# Fitting an antibody to a YdhG-like domain

A surface that mixes hydrophobic groups with charges of both signs poses a problem of compromise. A binder has to cover the nonpolar parts while offering partners to the polar groups it separates from water. The site on this YdhG-like domain-containing protein from Sphingobacteriaceae is such a surface, with methionines and aromatic rings lying among histidines, acids and bases.

Target sequence: MKTDFIEIFQTIRAVLQPYATLGFSNRINSETTYDLWSDKNVVIDGEKRNELYFAAVMIHKGHVGFYYMPVYAEPEMKRIFDPSLLKLLKGKSCFHIKKLDDALLGHIENALAEGYRLYKEKAWV

Starting antibody Fv: VH: QVQLQESGPGLVKPSETLSLTCTVSGFDFDDDEFHWVRQAPGKGLEWLGVIIPFGAKFYNTPFTSRLTISVDTSKNQFSLKLSSVTAADTAVYYCARLDPDDNRHWGQGTLVTVSS VL: EIVLTQSPDFQSVTPKEKVTITCRASQSVGLALHWYQQKPDQSPKLLIKHASELLSGIPSRFSGSGSGTDFTLTINSLEAEDAATYYCQQDYYKPYTFGQGTKLEIK

Predicted structure:
Amino acid sequence: MKTDFIEIFQTIRAVLQPYATLGFSNRINSETTYDLWSDKNVVIDGEKRNELYFAAVMIHKGHVGFYYMPVYAEPEMKRIFDPSLLKLLKGKSCFHIKKLDDALLGHIENALAEGYRLYKEKAWV
Amino acid sequence: QVQLQESGPGLVKPSETLSLTCTVSGFDFDDDEFHWVRQAPGKGLEWLGVIIPFGAKFYNTPFTSRLTISVDTSKNQFSLKLSSVTAADTAVYYCARLDPDDNRHWGQGTLVTVSS
Amino acid sequence: EIVLTQSPDFQSVTPKEKVTITCRASQSVGLALHWYQQKPDQSPKLLIKHASELLSGIPSRFSGSGSGTDFTLTINSLEAEDAATYYCQQDYYKPYTFGQGTKLEIK
């Protein structure tokens, strides 16, 4: 069970990093923030754009934020979350992580894999 | 408490760009959503768009070619620009903040009149 | 785009009576349906979020119910101060949309 926010951040960043080889790039890669963006031209809800973020992790004062765009873009994605991850969702796209065990990390890894599959299916990455 | 305050010119000429700024106190740009909503005189509410964490933006379909929403974190401000305005763009413009607990905070609104 | 249709558009009501306002979505929005009150020359005020969650400081005479496509706002025992325009709003799918509004007046 990890409760140190730096350790939680580094652990989640480590599961995000492989996606940088799958068509995502960083805008921020620091000791407190790591993000992943697609540079592909996409259309979402009738809106053209030349970029779309995928996921991020950031240290905040009271939690580590795991930001997950697939659930914002497709609300039906909520059905794939284990209840232990879903209960941490604040707003529409940010999970507030204060404690991290191997089970929760596995749920985060599954969410990333399913989100990536959605992005590939939609040609967003 | 969280306060939002819209500012900008109350009168804009047709074909010009409407520019508004919302100044926000007591917030976290990285965790909150910021919305623009308008209301034409005597009409209902119309959602214009949102900027969400990490700067992703979504606009209502009729406005995708004319609307830009942006953030200046150093000034605690987010902004709206609507180009090529007509009389149909006359409205009260509201800024709104949605926090991670789904509390909704609205500015007082500012009337913008498009007239020559 | 999800169209929200409110009923009625307008209602004149006697104090102490029960008022029911409905909102029907053109497709399911789950529980992502919210109710606002707006008095003349004021910003909208959130009353109920997620179909049925009453906001802190809102009188208990207000309640909300429904899910999916059919939603109801109820005011039990109307007060004079409840004269306002009421809007439903969905934020399940972009673009986010509002209902056309329901104006309540006091007889």

All structures and binding effects described here are model predictions, and none is an experimental finding. Numbering runs sequentially along each chain and follows no antibody scheme. Antibody residues are labelled heavy or light, and unlabelled residues belong to the target. Each design is built from and compared with the baseline, the best design so far.

## 1. Heavy positions 31 and 52, light position 96

With heavy D31L + heavy I52M + light Y96R, predicted affinity falls sharply. In the baseline, heavy Asp31 in CDR-H1 hydrogen-bonds to Tyr67, heavy Ile52 in CDR-H2 lies against Met69 and Tyr72, and light Tyr96 in CDR-L3 hydrogen-bonds to Tyr72. A leucine side chain cannot hydrogen-bond, methionine is more flexible than isoleucine, and arginine brings a charge that needs solvating. Any of these could contribute, but the mutant cannot be placed reliably on the target. The starting design remains the baseline.

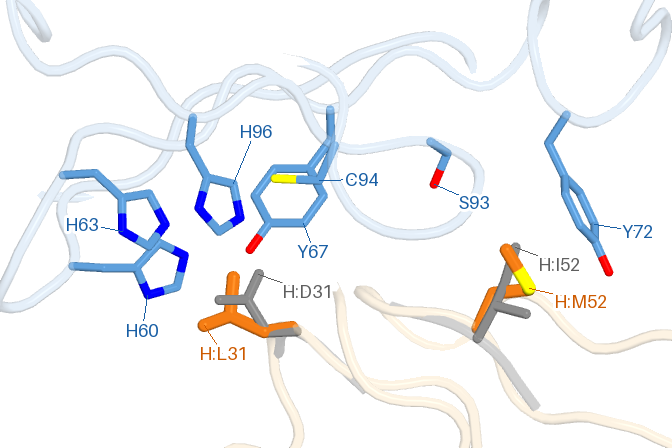
Heavy D31L and heavy I52M near target His60, Tyr67 and Tyr72, with old side chains in gray, new ones in orange and target residues in blue. In every panel, a dashed line is a polar contact in that particular model; the text counts only contacts that most of the models share.

## 2. Heavy positions 31 and 54, light position 92

Heavy D31N + heavy F54N + light Y92R ranks far worse and is dropped. Heavy Phe54 normally spreads its ring over Thr33, Ala56, Met58 and Tyr67 on the target's strands, a surface that small, polar asparagine would probably cover poorly. The other mutations remove the charge of heavy Asp31 and replace light Tyr92, which touches Pro75 and hydrogen-bonds to Glu76. The new binding geometry is too uncertain to show which loss matters most.

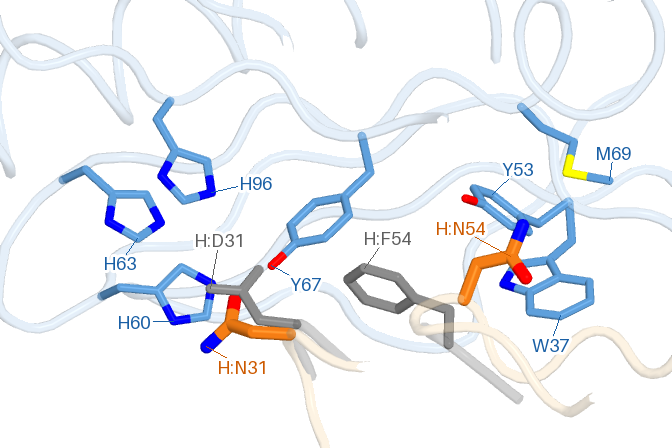
Heavy F54N and heavy D31N, laid onto the earlier design's pose, near target Trp37, Tyr53, His60 and Tyr67.

## 3. Heavy positions 52, 53 and 59, light position 91

Heavy I52L + heavy P53D + heavy Y59N + light D91N underperforms badly in silico and is set aside. In the baseline, heavy Ile52 meets Met69 and Tyr72, heavy Pro53 rests on Tyr67, heavy Tyr59 contacts Glu47, and light Asp91 forms a salt bridge with Lys92. Replacing proline with aspartate may loosen CDR-H2 and put a charge against a ring, while light Asn91 cannot form an ion pair. Without a dependable model of the complex, these remain conjectures.

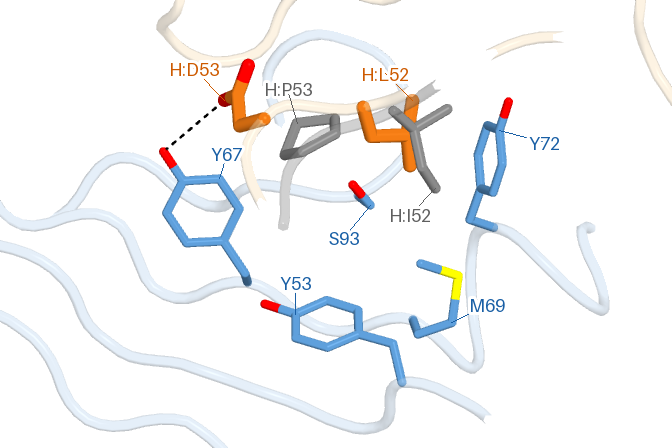
Heavy I52L and heavy P53D beside target Tyr67, Met69 and Tyr72.

## 4. Light positions 93 and 94

With light Y93R + light K94N, predicted affinity increases. Light Arg93 keeps the tyrosine's contact with Pro75 and adds a salt bridge to Glu74. Arginine seems suited to this acidic edge because it has both a hydrocarbon stem and a cationic tip. Light Asn94 still lies against Tyr72 but lacks the lysine's hydrogen bond to that residue's backbone, and elsewhere heavy Asp30 gains contact with His60. The salt bridge is a plausible source of the gain, although neither mutation is tested alone. Both enter the baseline.

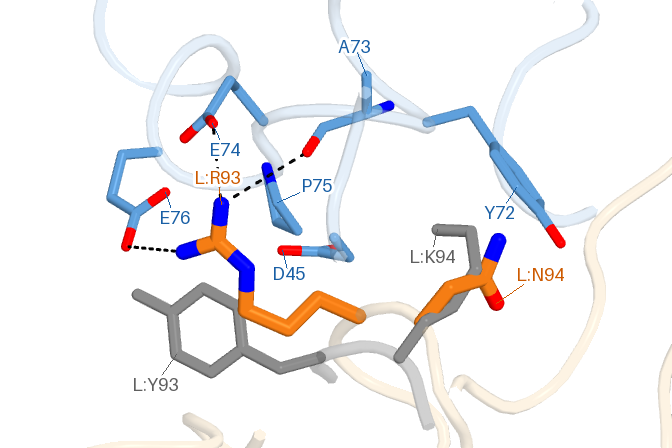
Light Y93R and light K94N with target Tyr72, Glu74 and Pro75.

## 5. Heavy positions 54 and 100, light position 91

Heavy F54M + heavy P100W + light D91W ranks worse and is not kept. Heavy Met54 covers much the same patch as phenylalanine, exchanging Thr33 for Tyr53. In CDR-H3, heavy Trp100 retains the backbone hydrogen bond to Gly91 and leans on Lys90 and His96. Light Trp91 packs against Lys92, which the aspartate only grazes in this baseline, and both it and light Tyr92 gain backbone hydrogen bonds to that lysine. However, heavy Asp101 loses its salt bridge to Lys90. The added contacts may not repay the cost of fitting bulky tryptophans and giving up the rigid ring of heavy Phe54.

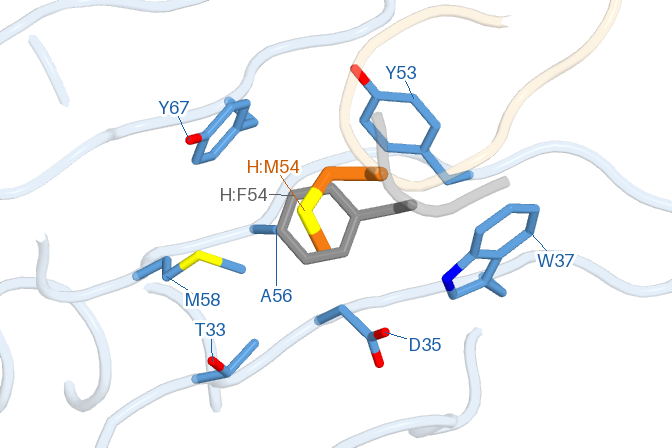
Heavy F54M among target Thr33, Tyr53, Ala56, Met58 and Tyr67.

## 6. Light positions 31 and 32

Light L31R + light A32S leaves predicted affinity essentially unchanged. Neither CDR-L1 position makes a lasting contact with the target before or after mutation, which probably explains why even a new charge has so little effect. The baseline stays as it is.

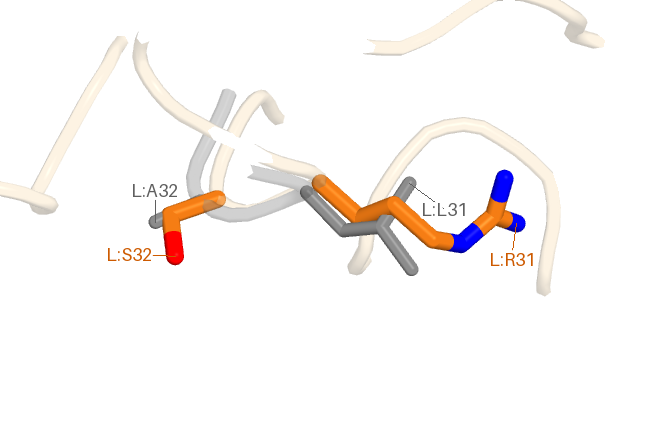
Light L31R and light A32S, with no target residue near enough to draw.

## 7. Heavy position 56, light positions 93 and 94

For heavy A56L + light R93I + light N94T, predicted affinity decreases. Heavy Leu56 reaches Tyr53 and Met69, where alanine only brushes Trp37 and Tyr53. Meanwhile, light Ile93 gives up the Glu74 salt bridge and the Pro75 contact to sit against Asp45, a poor partner for a hydrocarbon, and light Thr94 scarcely reaches Tyr72. The losses in CDR-L3 may outweigh the extra packing, and the mutations are discarded.

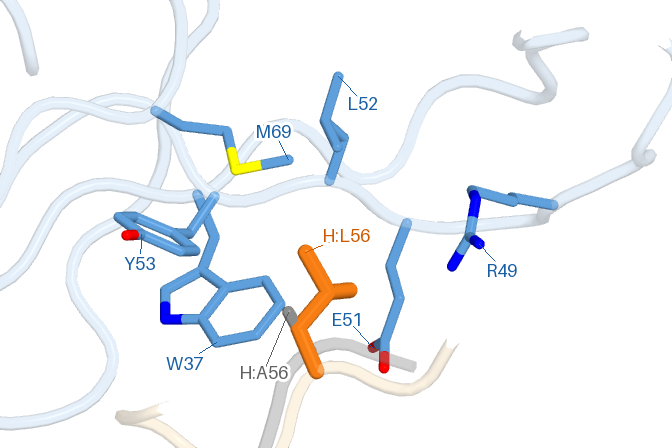
Heavy A56L near target Trp37, Tyr53 and Met69.

## 8. Heavy positions 54 and 58, light positions 92 and 93

Heavy F54W + heavy F58W + light Y92L + light R93S ranks far worse, so the baseline stands. Heavy Phe54 covers the strand surface, and heavy Phe58 fits against Arg49, Met69 and Tyr72. Tryptophan preserves aromatic character but may be too large for either place. The light mutations also replace the side chains resting on Pro75 and remove the charge paired with Glu74. No trustworthy arrangement of the complex emerges to distinguish these explanations.

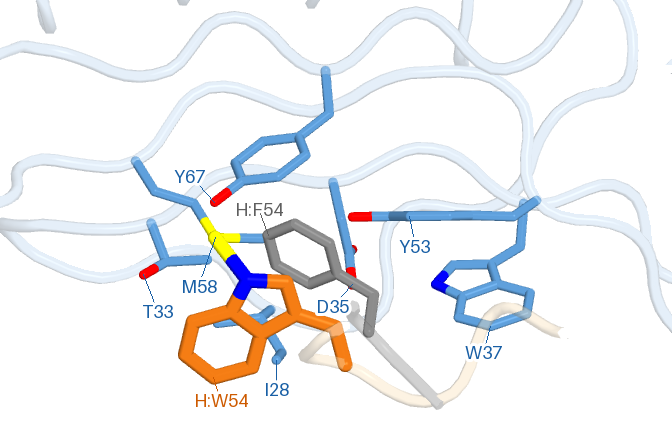
Heavy F54W with target Thr33, Trp37, Tyr53, Met58 and Tyr67.

## 9. Heavy positions 33, 56 and 59, light position 93

Heavy E33R + heavy A56G + heavy Y59L + light R93H underperforms in silico and is dropped. Heavy Arg33 presses a positive charge against Lys92, which the glutamate only skims. Heavy Gly56 makes no lasting contact, and heavy Leu59 loses the backbone hydrogen bond to Glu47 along with most of the packing there. Light His93 keeps Pro75 but not the Glu74 salt bridge. Charge repulsion and lost polar contacts probably both contribute.

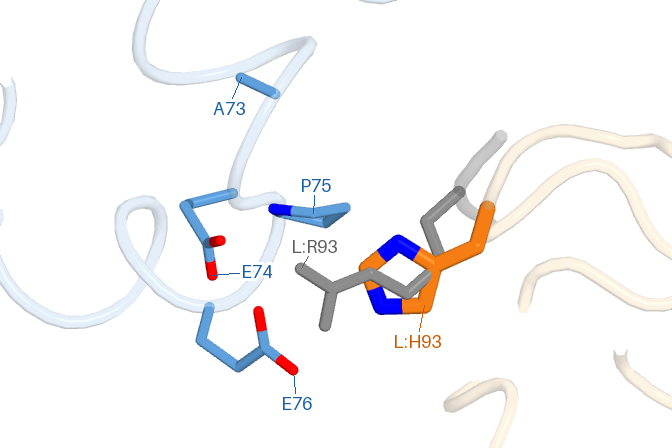
Light R93H beside target Glu74 and Pro75.

## 10. Heavy positions 31, 56 and 102

With heavy D31E + heavy A56V + heavy D102N, predicted affinity rises. Longer than aspartate by one methylene, heavy Glu31 leaves Tyr67 and hydrogen-bonds to His60, His63 and His96, whose imidazole rings are natural donors to a carboxylate. Heavy Val56 makes firmer contact with Tyr53 than alanine does, while heavy Asn102 merely brushes Gly91. Nearby, heavy Phe54 trades Thr33 for Trp37, and heavy Asp30 loses contact with His60. The histidine network is the likeliest explanation, though its share is not isolated. All three mutations join the baseline.

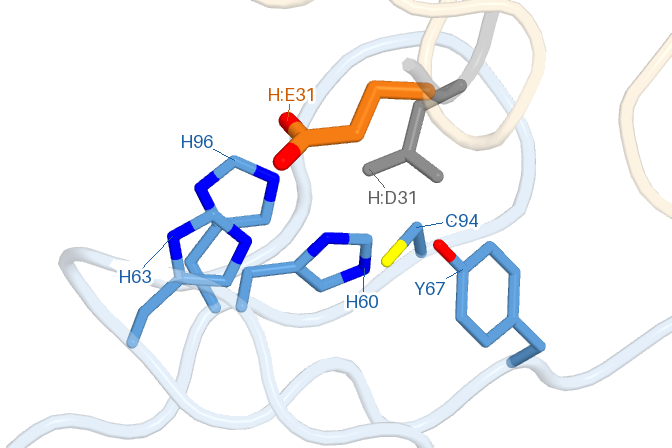
Heavy D31E with target His60, His63, Tyr67 and His96.

## 11. Heavy positions 29, 57 and 100

Heavy F29G + heavy K57T + heavy P100T ranks about level with the baseline and is not adopted. Heavy position 29 has no stable target contact in either form. Heavy Thr57 and heavy Thr100 preserve the hydrogen bonds to Arg49 and Gly91 respectively, presumably because these use the antibody's backbone. Heavy Val56 gains Trp37, while contacts lapse between heavy position 100 and His96, heavy Ile52 and Met69, and heavy Asp101 and Lys90, with little net effect.

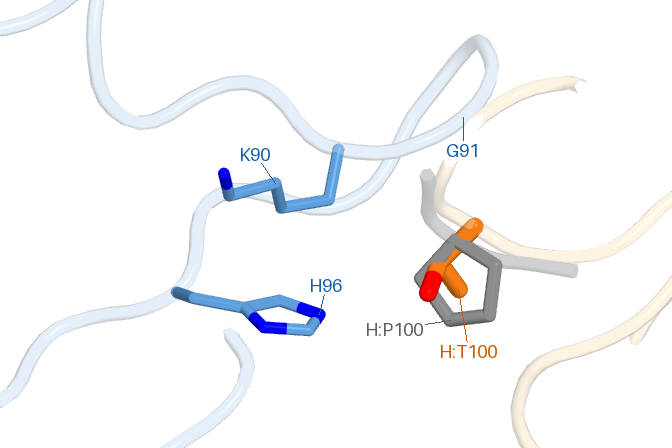
Heavy P100T near target Lys90, Gly91 and His96.

## 12. Heavy positions 52 and 59, light positions 93 and 94

With heavy I52L + heavy Y59W + light R93K + light N94D, predicted affinity falls. Light Lys93 hydrogen-bonds to the backbone of Ala73, abandoning Pro75 and the salt bridges that arginine makes with Asp45 and Glu74 in this baseline. Positive charge alone thus appears insufficient. Light Asp94 keeps the hydrogen bond to Tyr72 but brings a like charge close to Asp45. Heavy Leu52 loses Met69, heavy Trp59 touches Glu47 without the backbone hydrogen bond, and heavy Glu31 loses His63 and His96. Some new packing elsewhere apparently fails to compensate, and the baseline is retained.

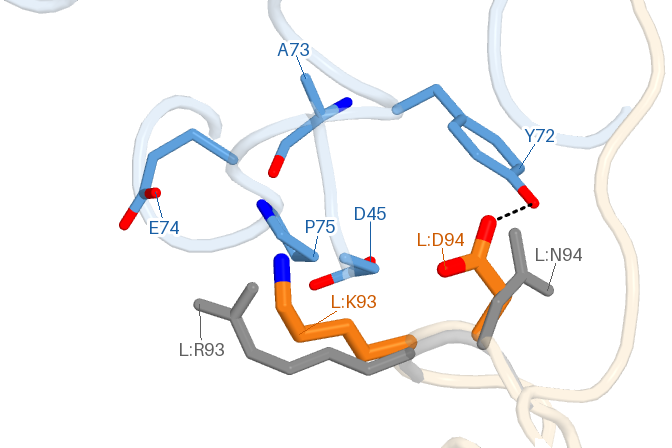
Light R93K and light N94D with target Asp45, Tyr72, Ala73 and Glu74.

## 13. Heavy positions 57 and 100, light position 94

Heavy K57T + heavy P100T + light N94H performs much like the baseline in silico. The backbone hydrogen bonds to Arg49 and Gly91 again survive, with heavy Thr100 touching Lys90 in place of His96. Light His94 keeps the hydrogen bond to Tyr72 and adds packing there and on Asp45, and light Asp91 pairs with Lys92. These gains seem to offset the loss of the Lys90 salt bridge and of some packing on Met69 and Pro75. Nothing is carried forward.

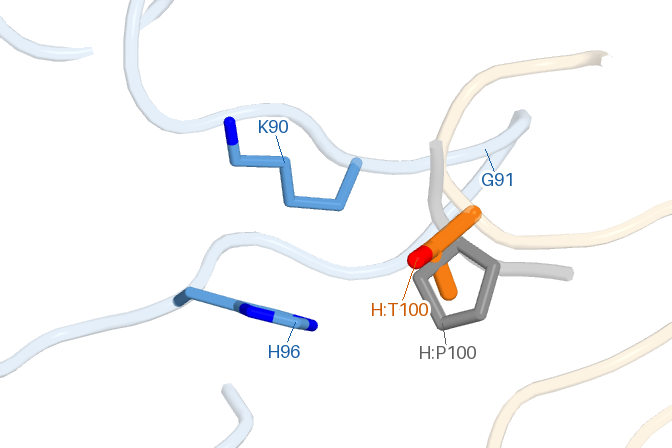
Heavy P100T alongside target Lys90, Gly91 and His96.

## 14. Heavy positions 57, 58, 100 and 102

For heavy K57R + heavy F58R + heavy P100N + heavy N102S, predicted affinity decreases steeply. Heavy Arg58 gives up the ring's contacts with Met69 and Tyr72 and lies against Arg49, cation beside cation. The flanking backbone hydrogen bonds to Arg49 and Glu47 vanish, as do the links from heavy Glu31 to His96 and heavy Asp101 to Lys90. Heavy Asn100 and heavy Ser102 keep their predecessors' contacts, so disruption of CDR-H2 is the more likely cause. The design is set aside.

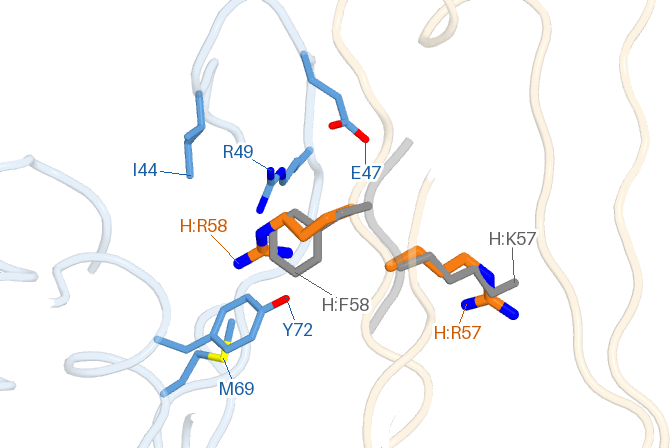
Heavy F58R and heavy K57R near target Glu47, Arg49, Met69 and Tyr72.

## 15. Heavy positions 57, 98 and 104, light position 96

Heavy K57T + heavy L98G + heavy R104Y + light Y96G outperforms the baseline in silico, and all four mutations are carried forward. The contacts do not explain the gain. Heavy Thr57 keeps the backbone hydrogen bond to Arg49, and heavy positions 98 and 104 have no persistent target contact before or after. Light Gly96 forfeits the tyrosine's hydrogen bond to Tyr72 and its packing on Lys92, and heavy Ile52 loses Met69. Removing positive charge might help, since heavy Arg104 lies near Lys92 in the starting model, but this is speculation.

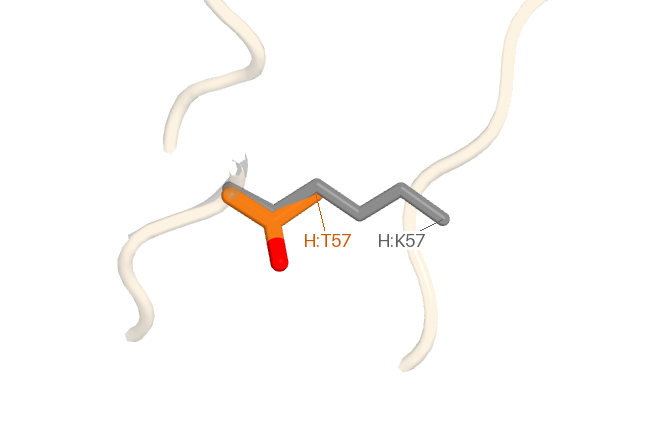
Heavy K57T, with no target residue near enough to draw.

## 16. Heavy position 30, light position 93

Heavy D30Q + light R93Q ranks worse and is not kept. Heavy Gln30 retains Met58 and the backbone hydrogen bond to Tyr67 but loses His60. Neutral light Gln93 lets go of both Glu74 and Pro75. These losses apparently outweigh a new salt bridge from heavy Glu33 to Lys92 and the return of heavy Ile52 to Met69.

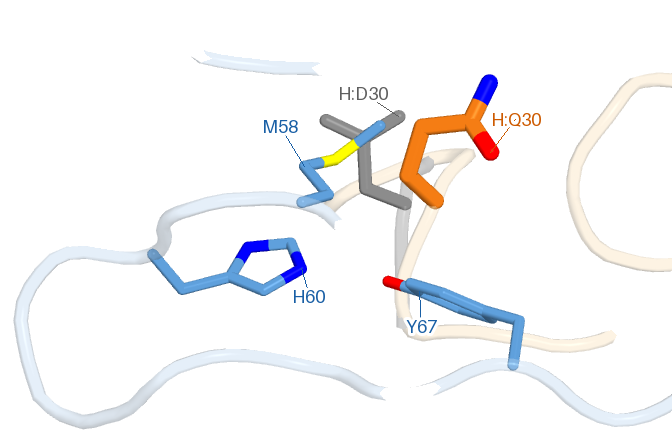
Heavy D30Q with target Met58, His60 and Tyr67.

## 17. Heavy positions 58 and 59

With heavy F58L + heavy Y59A, predicted affinity falls by a wide margin. Heavy Leu58 reaches only Tyr72, whereas the phenyl ring also spans Arg49 and Met69. Heavy Ala59 loses the backbone hydrogen bond to Glu47, which suggests that the tyrosine helps position the main chain. Light Asp91 also loses its backbone hydrogen bond to Lys92. Heavy Glu33 pairs with Lys92, heavy Ile52 gains Met69 and heavy Phe54 gains Thr33, but these seem poor substitutes. The baseline is unchanged.

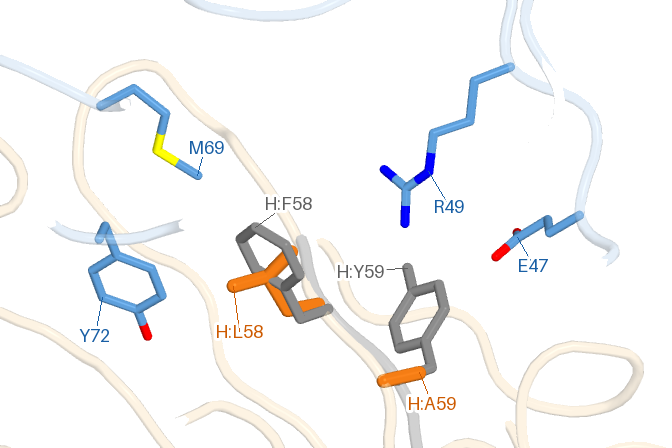
Heavy F58L and heavy Y59A beside target Glu47, Arg49, Met69 and Tyr72.

## What the target asks of a binder

Design 15 is the best overall and ranks far better than the start in predicted affinity. It carries heavy D31E + A56V + K57T + L98G + D102N + R104Y and light Y93R + K94N + Y96G.

Final sequences: VH: QVQLQESGPGLVKPSETLSLTCTVSGFDFDEDEFHWVRQAPGKGLEWLGVIIPFGVTFYNTPFTSRLTISVDTSKNQFSLKLSSVTAADTAVYYCARGDPDNNYHWGQGTLVTVSS VL: EIVLTQSPDFQSVTPKEKVTITCRASQSVGLALHWYQQKPDQSPKLLIKHASELLSGIPSRFSGSGSGTDFTLTINSLEAEDAATYYCQQDYRNPGTFGQGTKLEIK

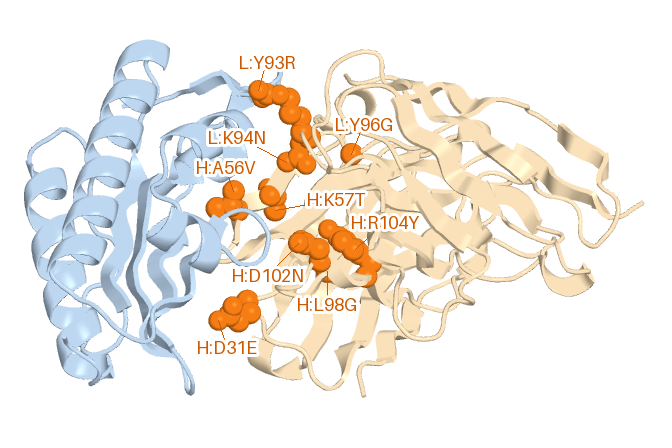
The whole final complex, with the target in pale blue, the antibody in pale orange and side chains that differ from the start as orange spheres.

Because every design combines mutations, preferences at single positions are inferences. At the centre, the predictions favor an aromatic CDR-H2 of well-matched size. Heavy Phe54 covers Trp37, Tyr53, Ala56, Met58 and Tyr67, heavy Phe58 spans Arg49, Met69 and Tyr72, and heavy Tyr59 presents its backbone to Glu47. Compact nonpolar side chains at heavy Ile52, heavy Pro53 and heavy Val56 complete the packing.

Around this centre, the predictions favor charges with the reach to meet their partners: glutamate at heavy 31 for the histidine cluster, and arginine at light 93 for Glu74 and Pro75. Heavy Asp30 against Met58 and His60, light Tyr92 against Pro75 and Glu76, and a neutral hydrogen-bonding residue at light 94 beside Tyr72 support them. Heavy positions 57 and 100 bond through the backbone and tolerate threonine, while light position 96 can do without its ring.

The predictions disfavor shrinking, enlarging or charging the central phenylalanines, replacing light Arg93 even with lysine, and placing like charges beside Arg49, Lys92 or Asp45.